Designing an antibody Fv against the pyocin activator protein PrtN

The target was the pyocin activator protein PrtN, from an unclassified Bradyrhizobium: MSNPELPDFLKGKIVCSPEDGMRAINAKRTKFYEILNAGELQSYMDGSRRQIVVASLVDYVRRRLDAGKSKAA

The starting Fv, with heavy and light chains each numbered sequentially: VH: QVQLVQSGAEVKKPGASVKVSCRASGYSIIRHVTSWVRQAPGQGLEWMGWINALLDDTDYSQKLQGRVTMTTDTSTNTVYMELRTLQSDDTAVYYCARQQPYPLVSSPSDLIMVWGQGTTVTVSS VL: DVVMTQSPLSLPVTLGQPASISCRSSQSLVDSGGYNYLNWFQQGPGQSPRRLIYKASNRDSGVPDRFSGSGSGTDFTLKISRVEAEDVGVYYCMQDLQYPYTFGGGTKVEIK

Here is the predicted structure of the unmutated complex.
């Protein structure tokens, strides 16, 4: 299974804002924080700002695509 | 060949509901967000909302919040839009459209935005 | 909501001549990566809309190179270098930076 490519606005970034993360997976805020709080993404606090590990977004999308294929089979 | 085929025209009375189907072929609806856009006679385009089948997530325009529901059936690769409590100003052509919803999914075919043929809904007493 | 304003509303053109359509947004359409989330659509008579341009300047697959998009921030332009009869229809800009996605009011292109 090929890995999702990073969008241009994330290229070269190791971390991103929650807002950039929402855009990367096309999630509204409430859904994004459900995913985050369920432990599906890696993040940490940089002062008062949460940073999302970009690689974890890629991994999450891959897991969801794989799960969707299994359920549809 | 990527294609979206919508259900046929509907005539409804005020207060009724309509459910329009949008069947995708040539791709899986789980890989793309599907938007719904409507166009009243002689008017421009109005975005209604989107459904993200990958995340089981939706978002609707504030104007339609509470009256619209979008769902999917992945076994038939179909997206549905239901609009309830219809009024005469809901008369429009309703389009489904595949948008580029996952910046993390990028291939040439995934970048192409594809529209359904439209479904005319007429609300009259 | 982001208001999208198109001009002109009607654009009669002579075959073979250039055409230019303007779109302004009430807010910047630039994301954190510097990309402009502005799209152009074409809707021929009795047809579904078709995307021509995405991210301000990228032509969609199969779109003739006589169509080009330019602009940044709040001011954007669609140009047709040499209008052909098949280009008749209504053109819409749309922003997809933030919800709700919003369209311009449209520009009707017709042959005079």
């Amino acid at each position: 299974m090929s890995n999702p490519e990073l969008p241009d606005f994330l290229k070269g970034k190791i971390v991103c804002s929650p807002e950039d993360g929402m855009r990367a997976i096309n999630a509204k805020r409430t859904k994004f924080y459900e995913i985050l709080n369920a432990g599906e993404l890696q993040s940490y606090m940089d002062g008062s700002r949460r940073q999302i590990v970009v690689a974890s977004l890629v991994d999450y999308v891959r897991r969801r695509l794989d799960a969707g294929k299994s359920k549809a089979a | 060949q990527v294609q979206l085929v919508q259900s046929g025209a509907e005539v409804k009375k005020p207060g009724a509901s309509v459910k329009v189907s949008c069947r995708a072929s040539g791709y899986s609806i789980i890989r793309h967000v599907t938007s719904w856009v409507r166009q009243a006679p002689g008017q421009g385009l109005e975005w209604m909302g989107w459904i993200n089948a990958l995340l089981d997530d939706t978002d609707y325009s504030q104007k339609l919040q509470g009256r619209v529901t979008m769902t999917t059936d992945t076994s038939t690769n179909t997206v549905y839009m239901e609009l309830r409590t219809l009024q005469s100003d809901d008369t429009a052509v309703y389009y489904c459209a595949r948008q580029q919803p996952y910046p993390l999914v990028s291939s040439p075919s995934d970048l192409i935005m594809v529209w359904g043929q439209g479904t005319t809904v007429t609300v009259s007493s | 909501d982001v208001v999208m304003t198109q001009s002109p509303l009607s654009l009669p053109v002579t075959l073979g001549q250039p055409a230019s359509i303007s779109c302004r947004s009430s807010q910047s359409l630039v994301d954190s990566g510097g990309y402009n989330y502005l799209n152009w659509f074409q809707q021929g008579p009795g047809q579904s809309p078709r995307r021509l341009i995405y991210k301000a300047s990228n032509r969609d697959s199969g779109v003739p190179d006589r169509f080009s998009g330019s602009g940044s921030g709040t001011d954007f332009t669609l140009k047709i270098s040499r209008v052909e009869a098949e280009d008749v229809g209504v053109y819409y800009c749309m922003q997809d930076l933030q919800y709700p996605y919003t369209f311009g009011g449209g520009t009707k292109v017709e042959i005079k």

Every structure and binding outcome here came from prediction, and none was measured.

Round 1. According to the structural model, substituting heavy Arg31 to Phe, Leu55 to Trp and Asp57 to Leu greatly decreased binding. Leu55 had nestled among target Ile25, Ala27, Ile35 and Tyr60, and Asp57 had formed a salt bridge with target Lys28. The variant could not be placed reliably, so crowding and lost charge pairing were only possible explanations. The starting design remained the incumbent, the best so far.

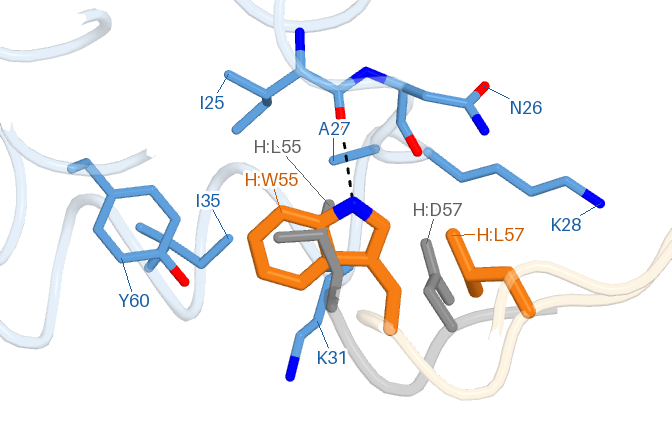
Heavy Leu55 to Trp and Asp57 to Leu near target Ile25, Lys28 and Tyr60, with old side chains gray, new ones orange and target residues blue. Throughout, dashed lines are the polar contacts of just the one model drawn; the text follows the consensus of the predictions, so the two can differ.

Round 2. Binding was evaluated for heavy Thr58 to Asp and Pro103 to Leu, which were predicted to help. Position 58 kept its backbone hydrogen bond to target Lys28, now with a negative charge nearby. In CDR-H3, Leu103 reached target Leu57, Val58 and Val61, a hydrophobic patch that Pro103 had not touched, while heavy Leu104 gave up some contacts. Either change could have contributed, and both entered the incumbent.

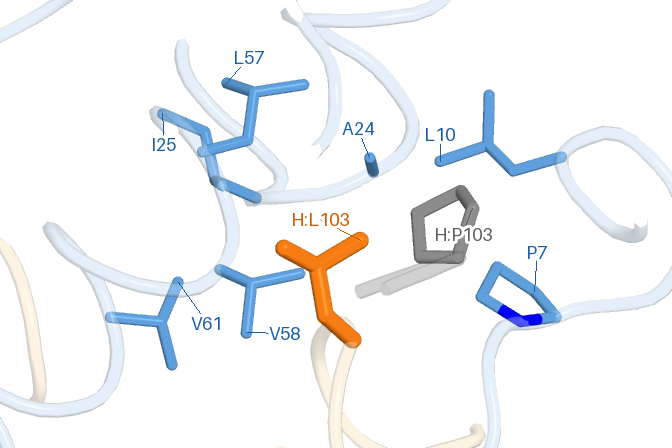
Heavy Pro103 to Leu near target Pro7, Leu57, Val58 and Val61, with the old binder laid onto the new pose.

Round 3. The bottom line on heavy Asp58 to Tyr and Leu103 to Pro was little change in predicted binding. Tyr58 preserved the bond to target Lys28, which needed only its backbone. Pro103 withdrew to target Ala24, while light Asp31 gained a salt bridge with target Arg23, perhaps compensating. The incumbent stayed.

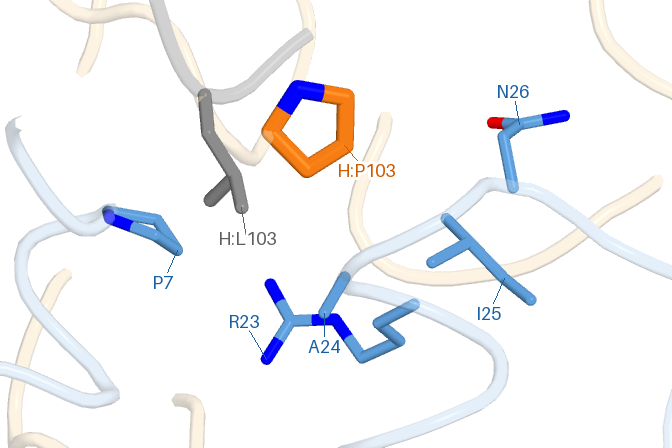
Heavy Leu103 to Pro near target Pro7, Arg23 and Ala24, with the old binder laid onto the new pose.

Round 4. With heavy Asp57 to Tyr and Asp59 to Val, the modelled interaction was strongly disfavoured. Both new CDR-H2 side chains still touched target Lys28, but the salt bridge from position 57 vanished, as did the backbone bond from heavy Asp58. Removing two acids beside a lysine was the likely cost, and the variant was dropped.

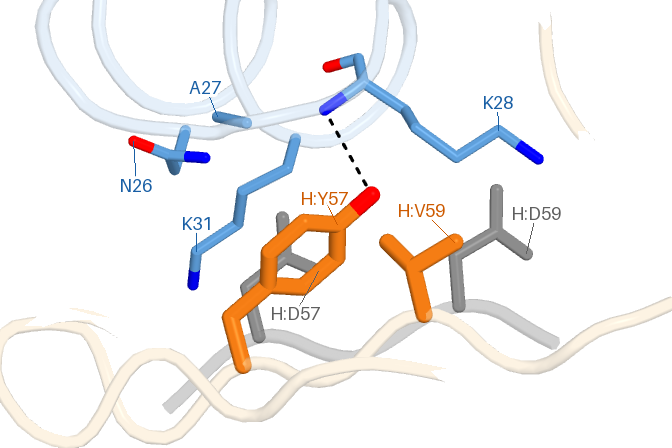
Heavy Asp57 to Tyr and Asp59 to Val near target Lys28 and Lys31.

Round 5. Within the binder, changing heavy Asp57 to Ser and Asp59 to Tyr decreased predicted affinity. Ser57 kept the hydrogen bond to the backbone of target Lys28, and Tyr59 lay against that lysine, but neither could pair with its charge. Hydrogen bonding alone apparently did not replace the acids, and the incumbent stood.

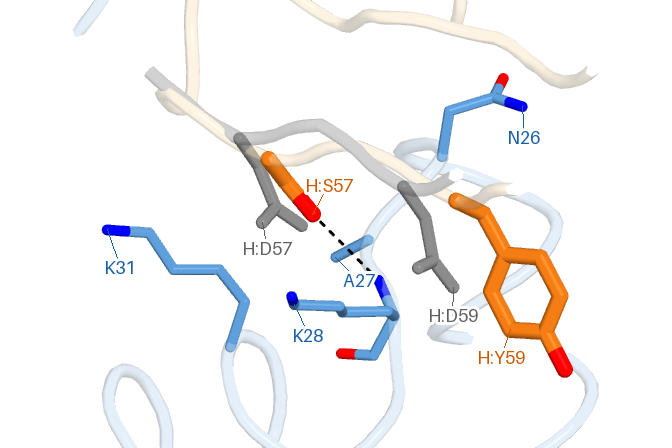
Heavy Asp57 to Ser and Asp59 to Tyr near target Lys28 and Lys31.

Round 6. The model indicated that heavy Leu54 to Glu, heavy Leu103 to Thr and light Tyr99 to Phe sharply decreased binding. Glu54 gained a salt bridge with target Arg64 but lost contact with target Leu65. Thr103 left the hydrophobic patch, and Phe99 lost the tyrosine's faint contact with target Asn26. The new charge pair seemingly could not offset these losses, and none was kept.

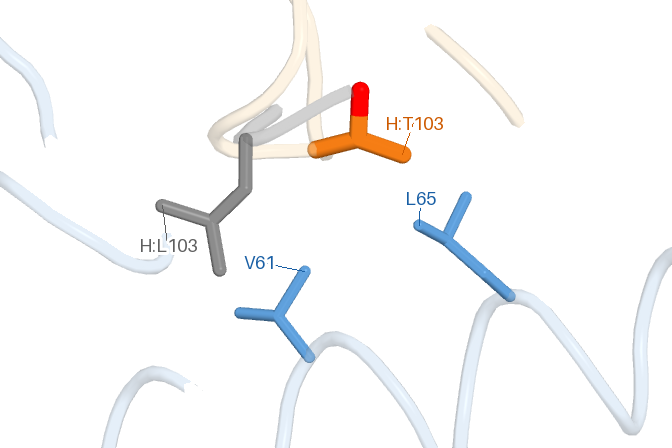
Heavy Leu103 to Thr with target Val61 and Leu65, the old binder laid onto the new pose.

Round 7. Evaluation of heavy Asp56 to Asn and Asp57 to His showed that they hurt predicted binding. Asn56 lost the salt bridge with target Arg64. His57 lay against target Ala27, Lys28 and Lys31 without a charge pair, and although heavy Asp59 took over the bridge to Lys28, this was apparently insufficient. The incumbent held.

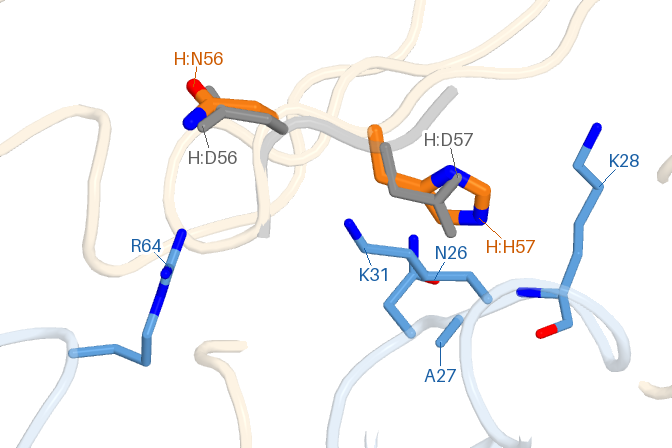
Heavy Asp56 to Asn and Asp57 to His near target Lys28, Lys31 and Arg64.

Round 8. For heavy Val33 to Pro and Asp59 to Asn, the computed verdict was essentially unaffected binding, so neither was adopted. Pro33 still met target Asn26, and Asn59 still met target Lys28. The bridge from heavy Asp56 to target Arg64 also disappeared, suggesting that the charges at 56 and 59 mattered less than the one at 57.

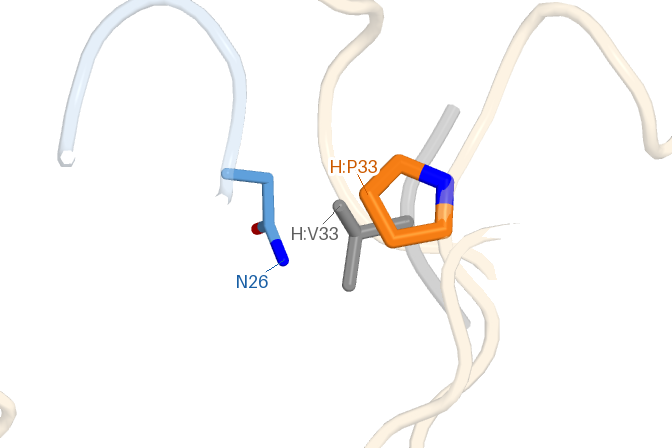
Heavy Val33 to Pro beside target Asn26.

Round 9. Under heavy Leu104 to Met, light Tyr35 to Met and light Tyr37 to Trp, the predicted interaction was largely unaffected. Met104 kept target Val61 and traded Pro4 for Leu65. In CDR-L1, Met35 added target Asp8 to its Phe9 contact, and Trp37 added Phe9 to its Arg23 contact. These looked like equivalent ways of covering the surface, and the incumbent remained.

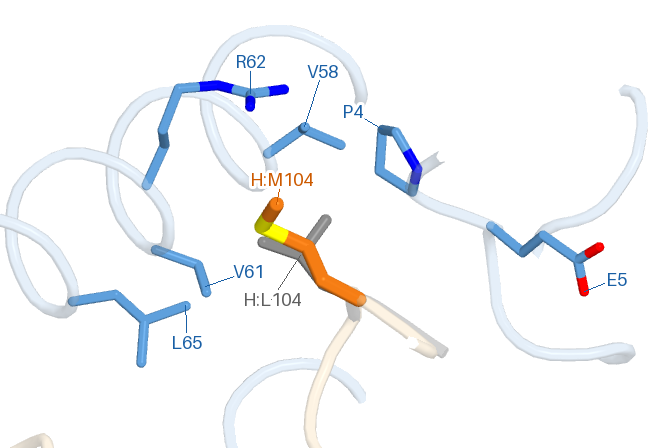
Heavy Leu104 to Met near target Pro4, Val61 and Leu65.

Round 10. Changing heavy Gln99 to Met and Tyr102 to Leu increased the binder's predicted affinity. Met99 had no persistent target contact, and Leu102 only grazed target Ile25 and Asn26, where the tyrosine had rested. Heavy Leu104 gained target Leu65, but the contacts did not really explain the result. Both substitutions were carried forward.

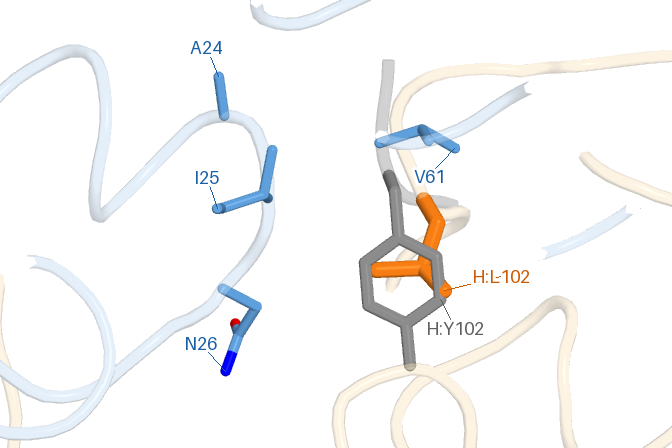
Heavy Tyr102 to Leu near target Ile25 and Asn26.

Round 11. In the model, heavy Val33 to Asn and light Leu97 to Tyr decreased binding. Asn33 added a hydrogen bond to target Asn26, and the backbone of Tyr97 added one to target Arg23. However, heavy Leu103 lost target Pro7, heavy Leu104 lost Val61 and Leu65, and light Asp31 approached the like-charged target Asp20. These shifts probably outweighed the new bonds, and the incumbent stayed.

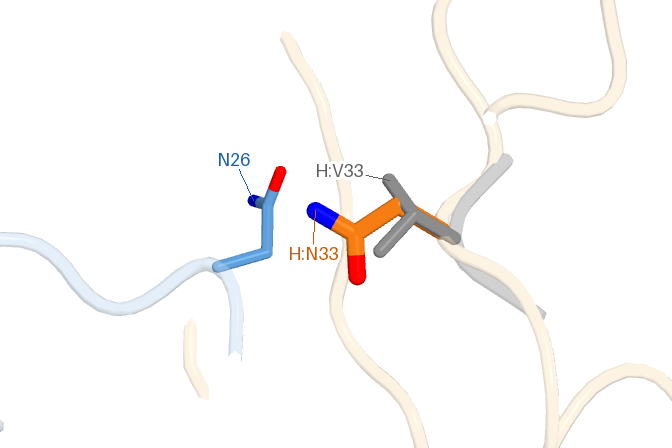
Heavy Val33 to Asn beside target Asn26.

Round 12. Heavy Asp56 to Glu and Leu104 to Arg neither helped nor hurt predicted binding appreciably. Position 56 still only brushed target Lys31. Arg104 abandoned target Pro4, Val61, Arg62 and Leu65 for salt bridges with Glu5 and Asp8, though it came near the positive Lys11. The exchange appeared roughly even and was not retained.

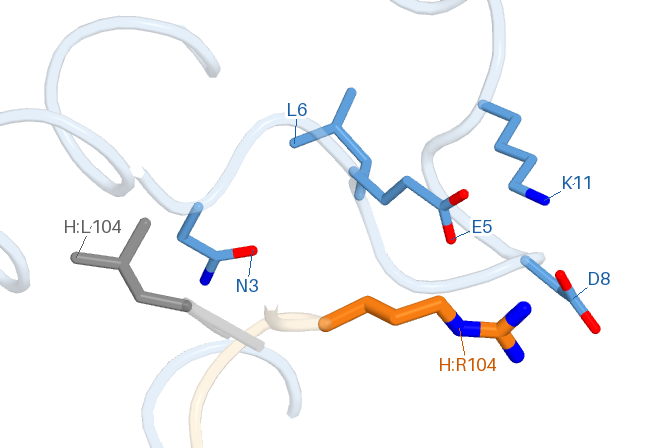
Heavy Leu104 to Arg near target Glu5, Asp8 and Lys11, with the old binder laid onto the new pose.

Round 13. The upshot of heavy Met99 to Gln, Leu102 to Tyr and Leu103 to Pro was about the same predicted binding. Gln99 skimmed target Asn26, Tyr102 leaned on Ile25, and Pro103 held Pro7 and Val61 while losing the rest of the patch. The incumbent stayed, but this neutral return to three starting residues cautioned against crediting any one of them with the earlier gains.

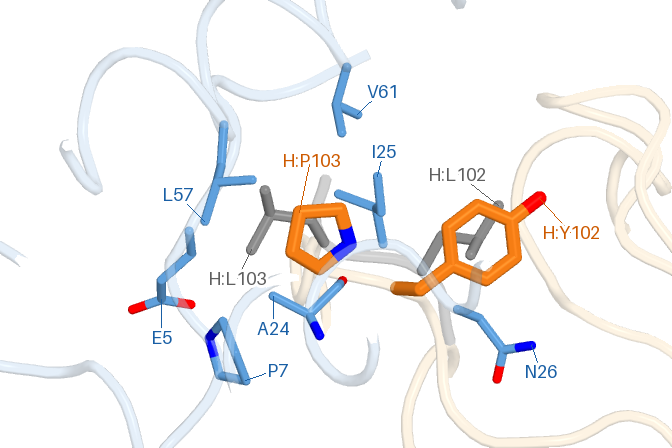
Heavy Leu102 to Tyr and Leu103 to Pro near target Pro7, Ile25 and Val61.

Round 14. With heavy Leu54 to Trp, light Tyr37 to Gln and light Lys55 to Leu, the modelled interaction was little affected. Trp54 kept target Arg64 and Leu65 and extended to Ile25 and Val61. Gln37 hydrogen bonded to target Arg23, but light Leu55 forfeited the salt bridge with target Asp8. Gains and losses may have cancelled, and nothing was carried forward.

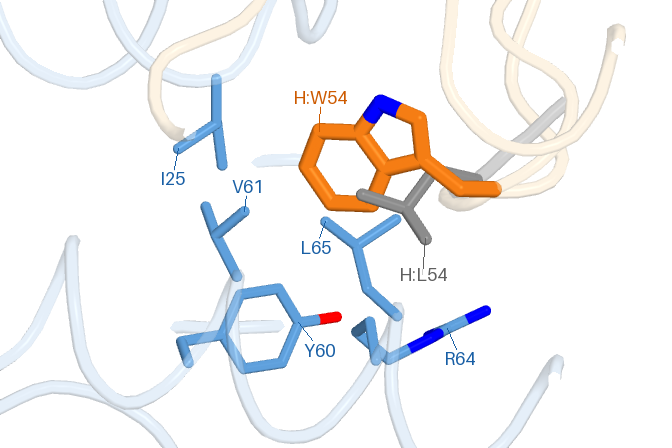
Heavy Leu54 to Trp near target Ile25, Val61, Arg64 and Leu65.

Round 15. Changing heavy Leu54 to Pro, heavy Asp57 to Thr and light Tyr99 to Leu greatly decreased predicted affinity. Pro54 kept its backbone bond to target Arg64 but no longer lay against it. Thr57 lost its contacts with target Lys28, and light Leu99 lost the hydrogen bond to target Asn26. Several anchors had gone together, so none could be blamed alone. The incumbent stood.

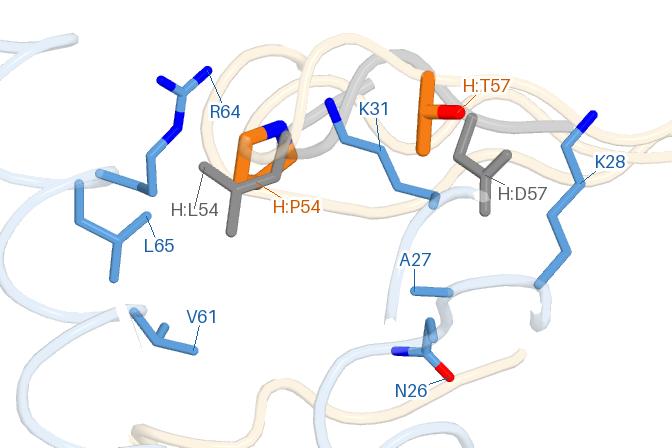
Heavy Leu54 to Pro and Asp57 to Thr near target Lys28, Lys31, Arg64 and Leu65.

Round 16. According to the model, heavy Gln100 to Pro and Leu103 to Phe left binding about where it was. Neither residue at 100 held a steady target contact. Phe103 covered much the same patch as leucine, exchanging target Leu57 for Ala24, which suggested that the site accepted various nonpolar shapes. The incumbent was retained.

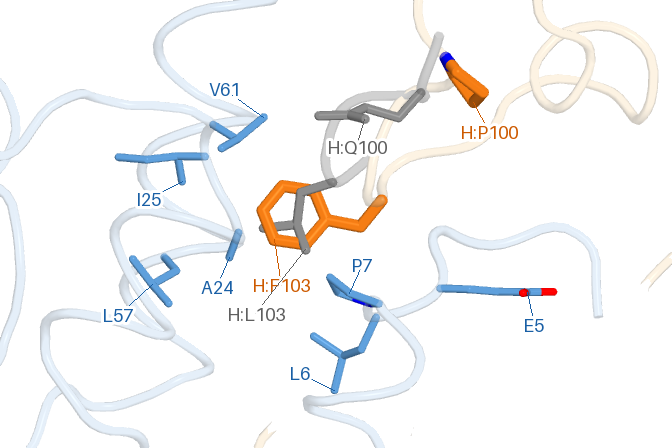
Heavy Gln100 to Pro and Leu103 to Phe with target Pro7, Ala24 and Val61.

Round 17. When evaluated together, light Tyr35 to His, Tyr37 to Gln and Tyr101 to Leu helped predicted binding. His35 kept the contact with target Asp8, and position 101 remained out of steady contact. Gln37 replaced a glancing contact with a hydrogen bond to target Arg23, while the backbone of heavy Leu103 bonded to target Ala24. An amide suits arginine, and unlike in round 14 light Lys55 was preserved, but Gln37 was never tested alone. All three joined the incumbent.

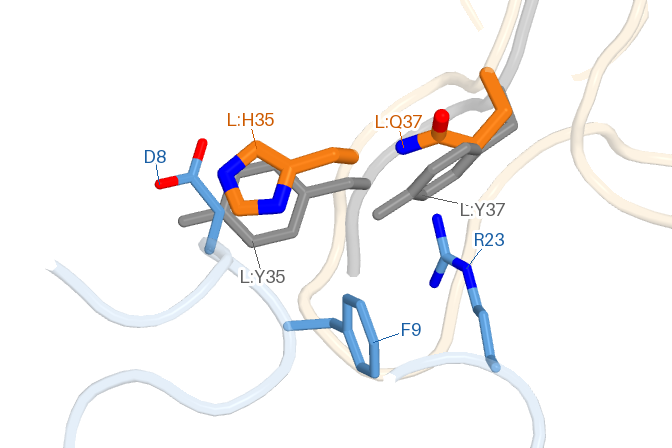
Light Tyr35 to His and Tyr37 to Gln near target Asp8, Phe9 and Arg23.

Round 18. The bottom line on heavy Asn52 to Pro and light Asp31 to Phe was much poorer predicted binding. Asn52 had hydrogen bonded to the backbone of target Ile25 and Asn26, which proline could not do. Phe31 touched target Phe9 and Arg23 but lost the salt bridge to the latter. Nonpolar contact apparently failed to replace these polar anchors, and the variant was discarded.

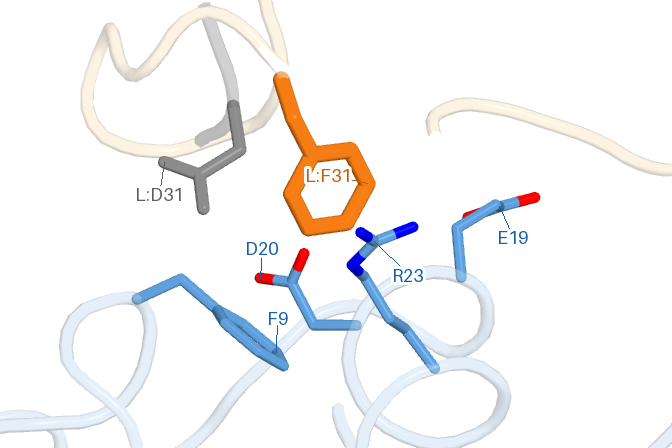
Light Asp31 to Phe near target Phe9, Asp20 and Arg23.

The best design overall was the incumbent from round 17. It carried heavy Asp58, Met99, Leu102 and Leu103 with light His35, Gln37 and Leu101, and was predicted to bind far better than the start, through a confidently modelled interface.

Its sequence was: VH: QVQLVQSGAEVKKPGASVKVSCRASGYSIIRHVTSWVRQAPGQGLEWMGWINALLDDDDYSQKLQGRVTMTTDTSTNTVYMELRTLQSDDTAVYYCARMQPLLLVSSPSDLIMVWGQGTTVTVSS VL: DVVMTQSPLSLPVTLGQPASISCRSSQSLVDSGGHNQLNWFQQGPGQSPRRLIYKASNRDSGVPDRFSGSGSGTDFTLKISRVEAEDVGVYYCMQDLQYPLTFGGGTKVEIK

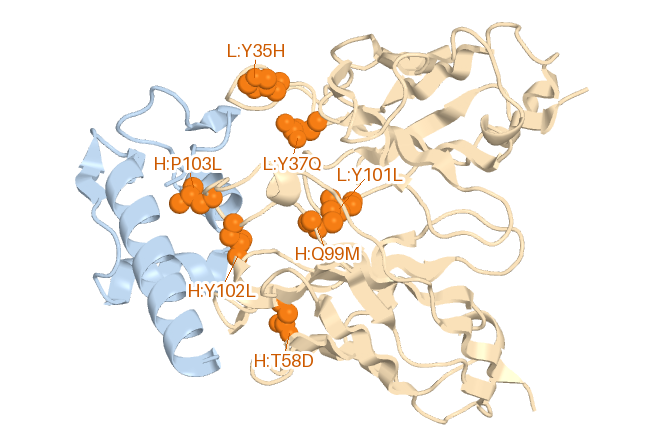
The final complex, with the target pale blue, the binder pale orange and side chains that differ from the start as orange spheres.

Against this target, the predictions favoured an acidic CDR-H2 facing target Lys28. Heavy Asp57 had the strongest support, since every variant lacking it fared worse, though each carried other substitutions too. Nearby, they favoured heavy Asn52 to bond with the backbone of target Ile25 and Asn26, heavy Leu55 against target Ile35 and Tyr60, and a sizeable hydrophobic residue at heavy 54 against target Arg64 and Leu65.

At heavy 103, they favoured a nonpolar side chain facing target Pro7 and Val61, with leucine, phenylalanine and proline all tolerated. Heavy 104 was more permissive, accepting even arginine. On the light chain, the preferred design met target Arg23 with Asp31 and Gln37, Asp8 with Lys55, and Asn26 with Tyr99.

The predictions argued against neutralising heavy Asp57, replacing heavy Asn52 and light Asp31 with nonpolar residues, or gaining polar contacts at the expense of the hydrophobic ones around target Val61 and Leu65.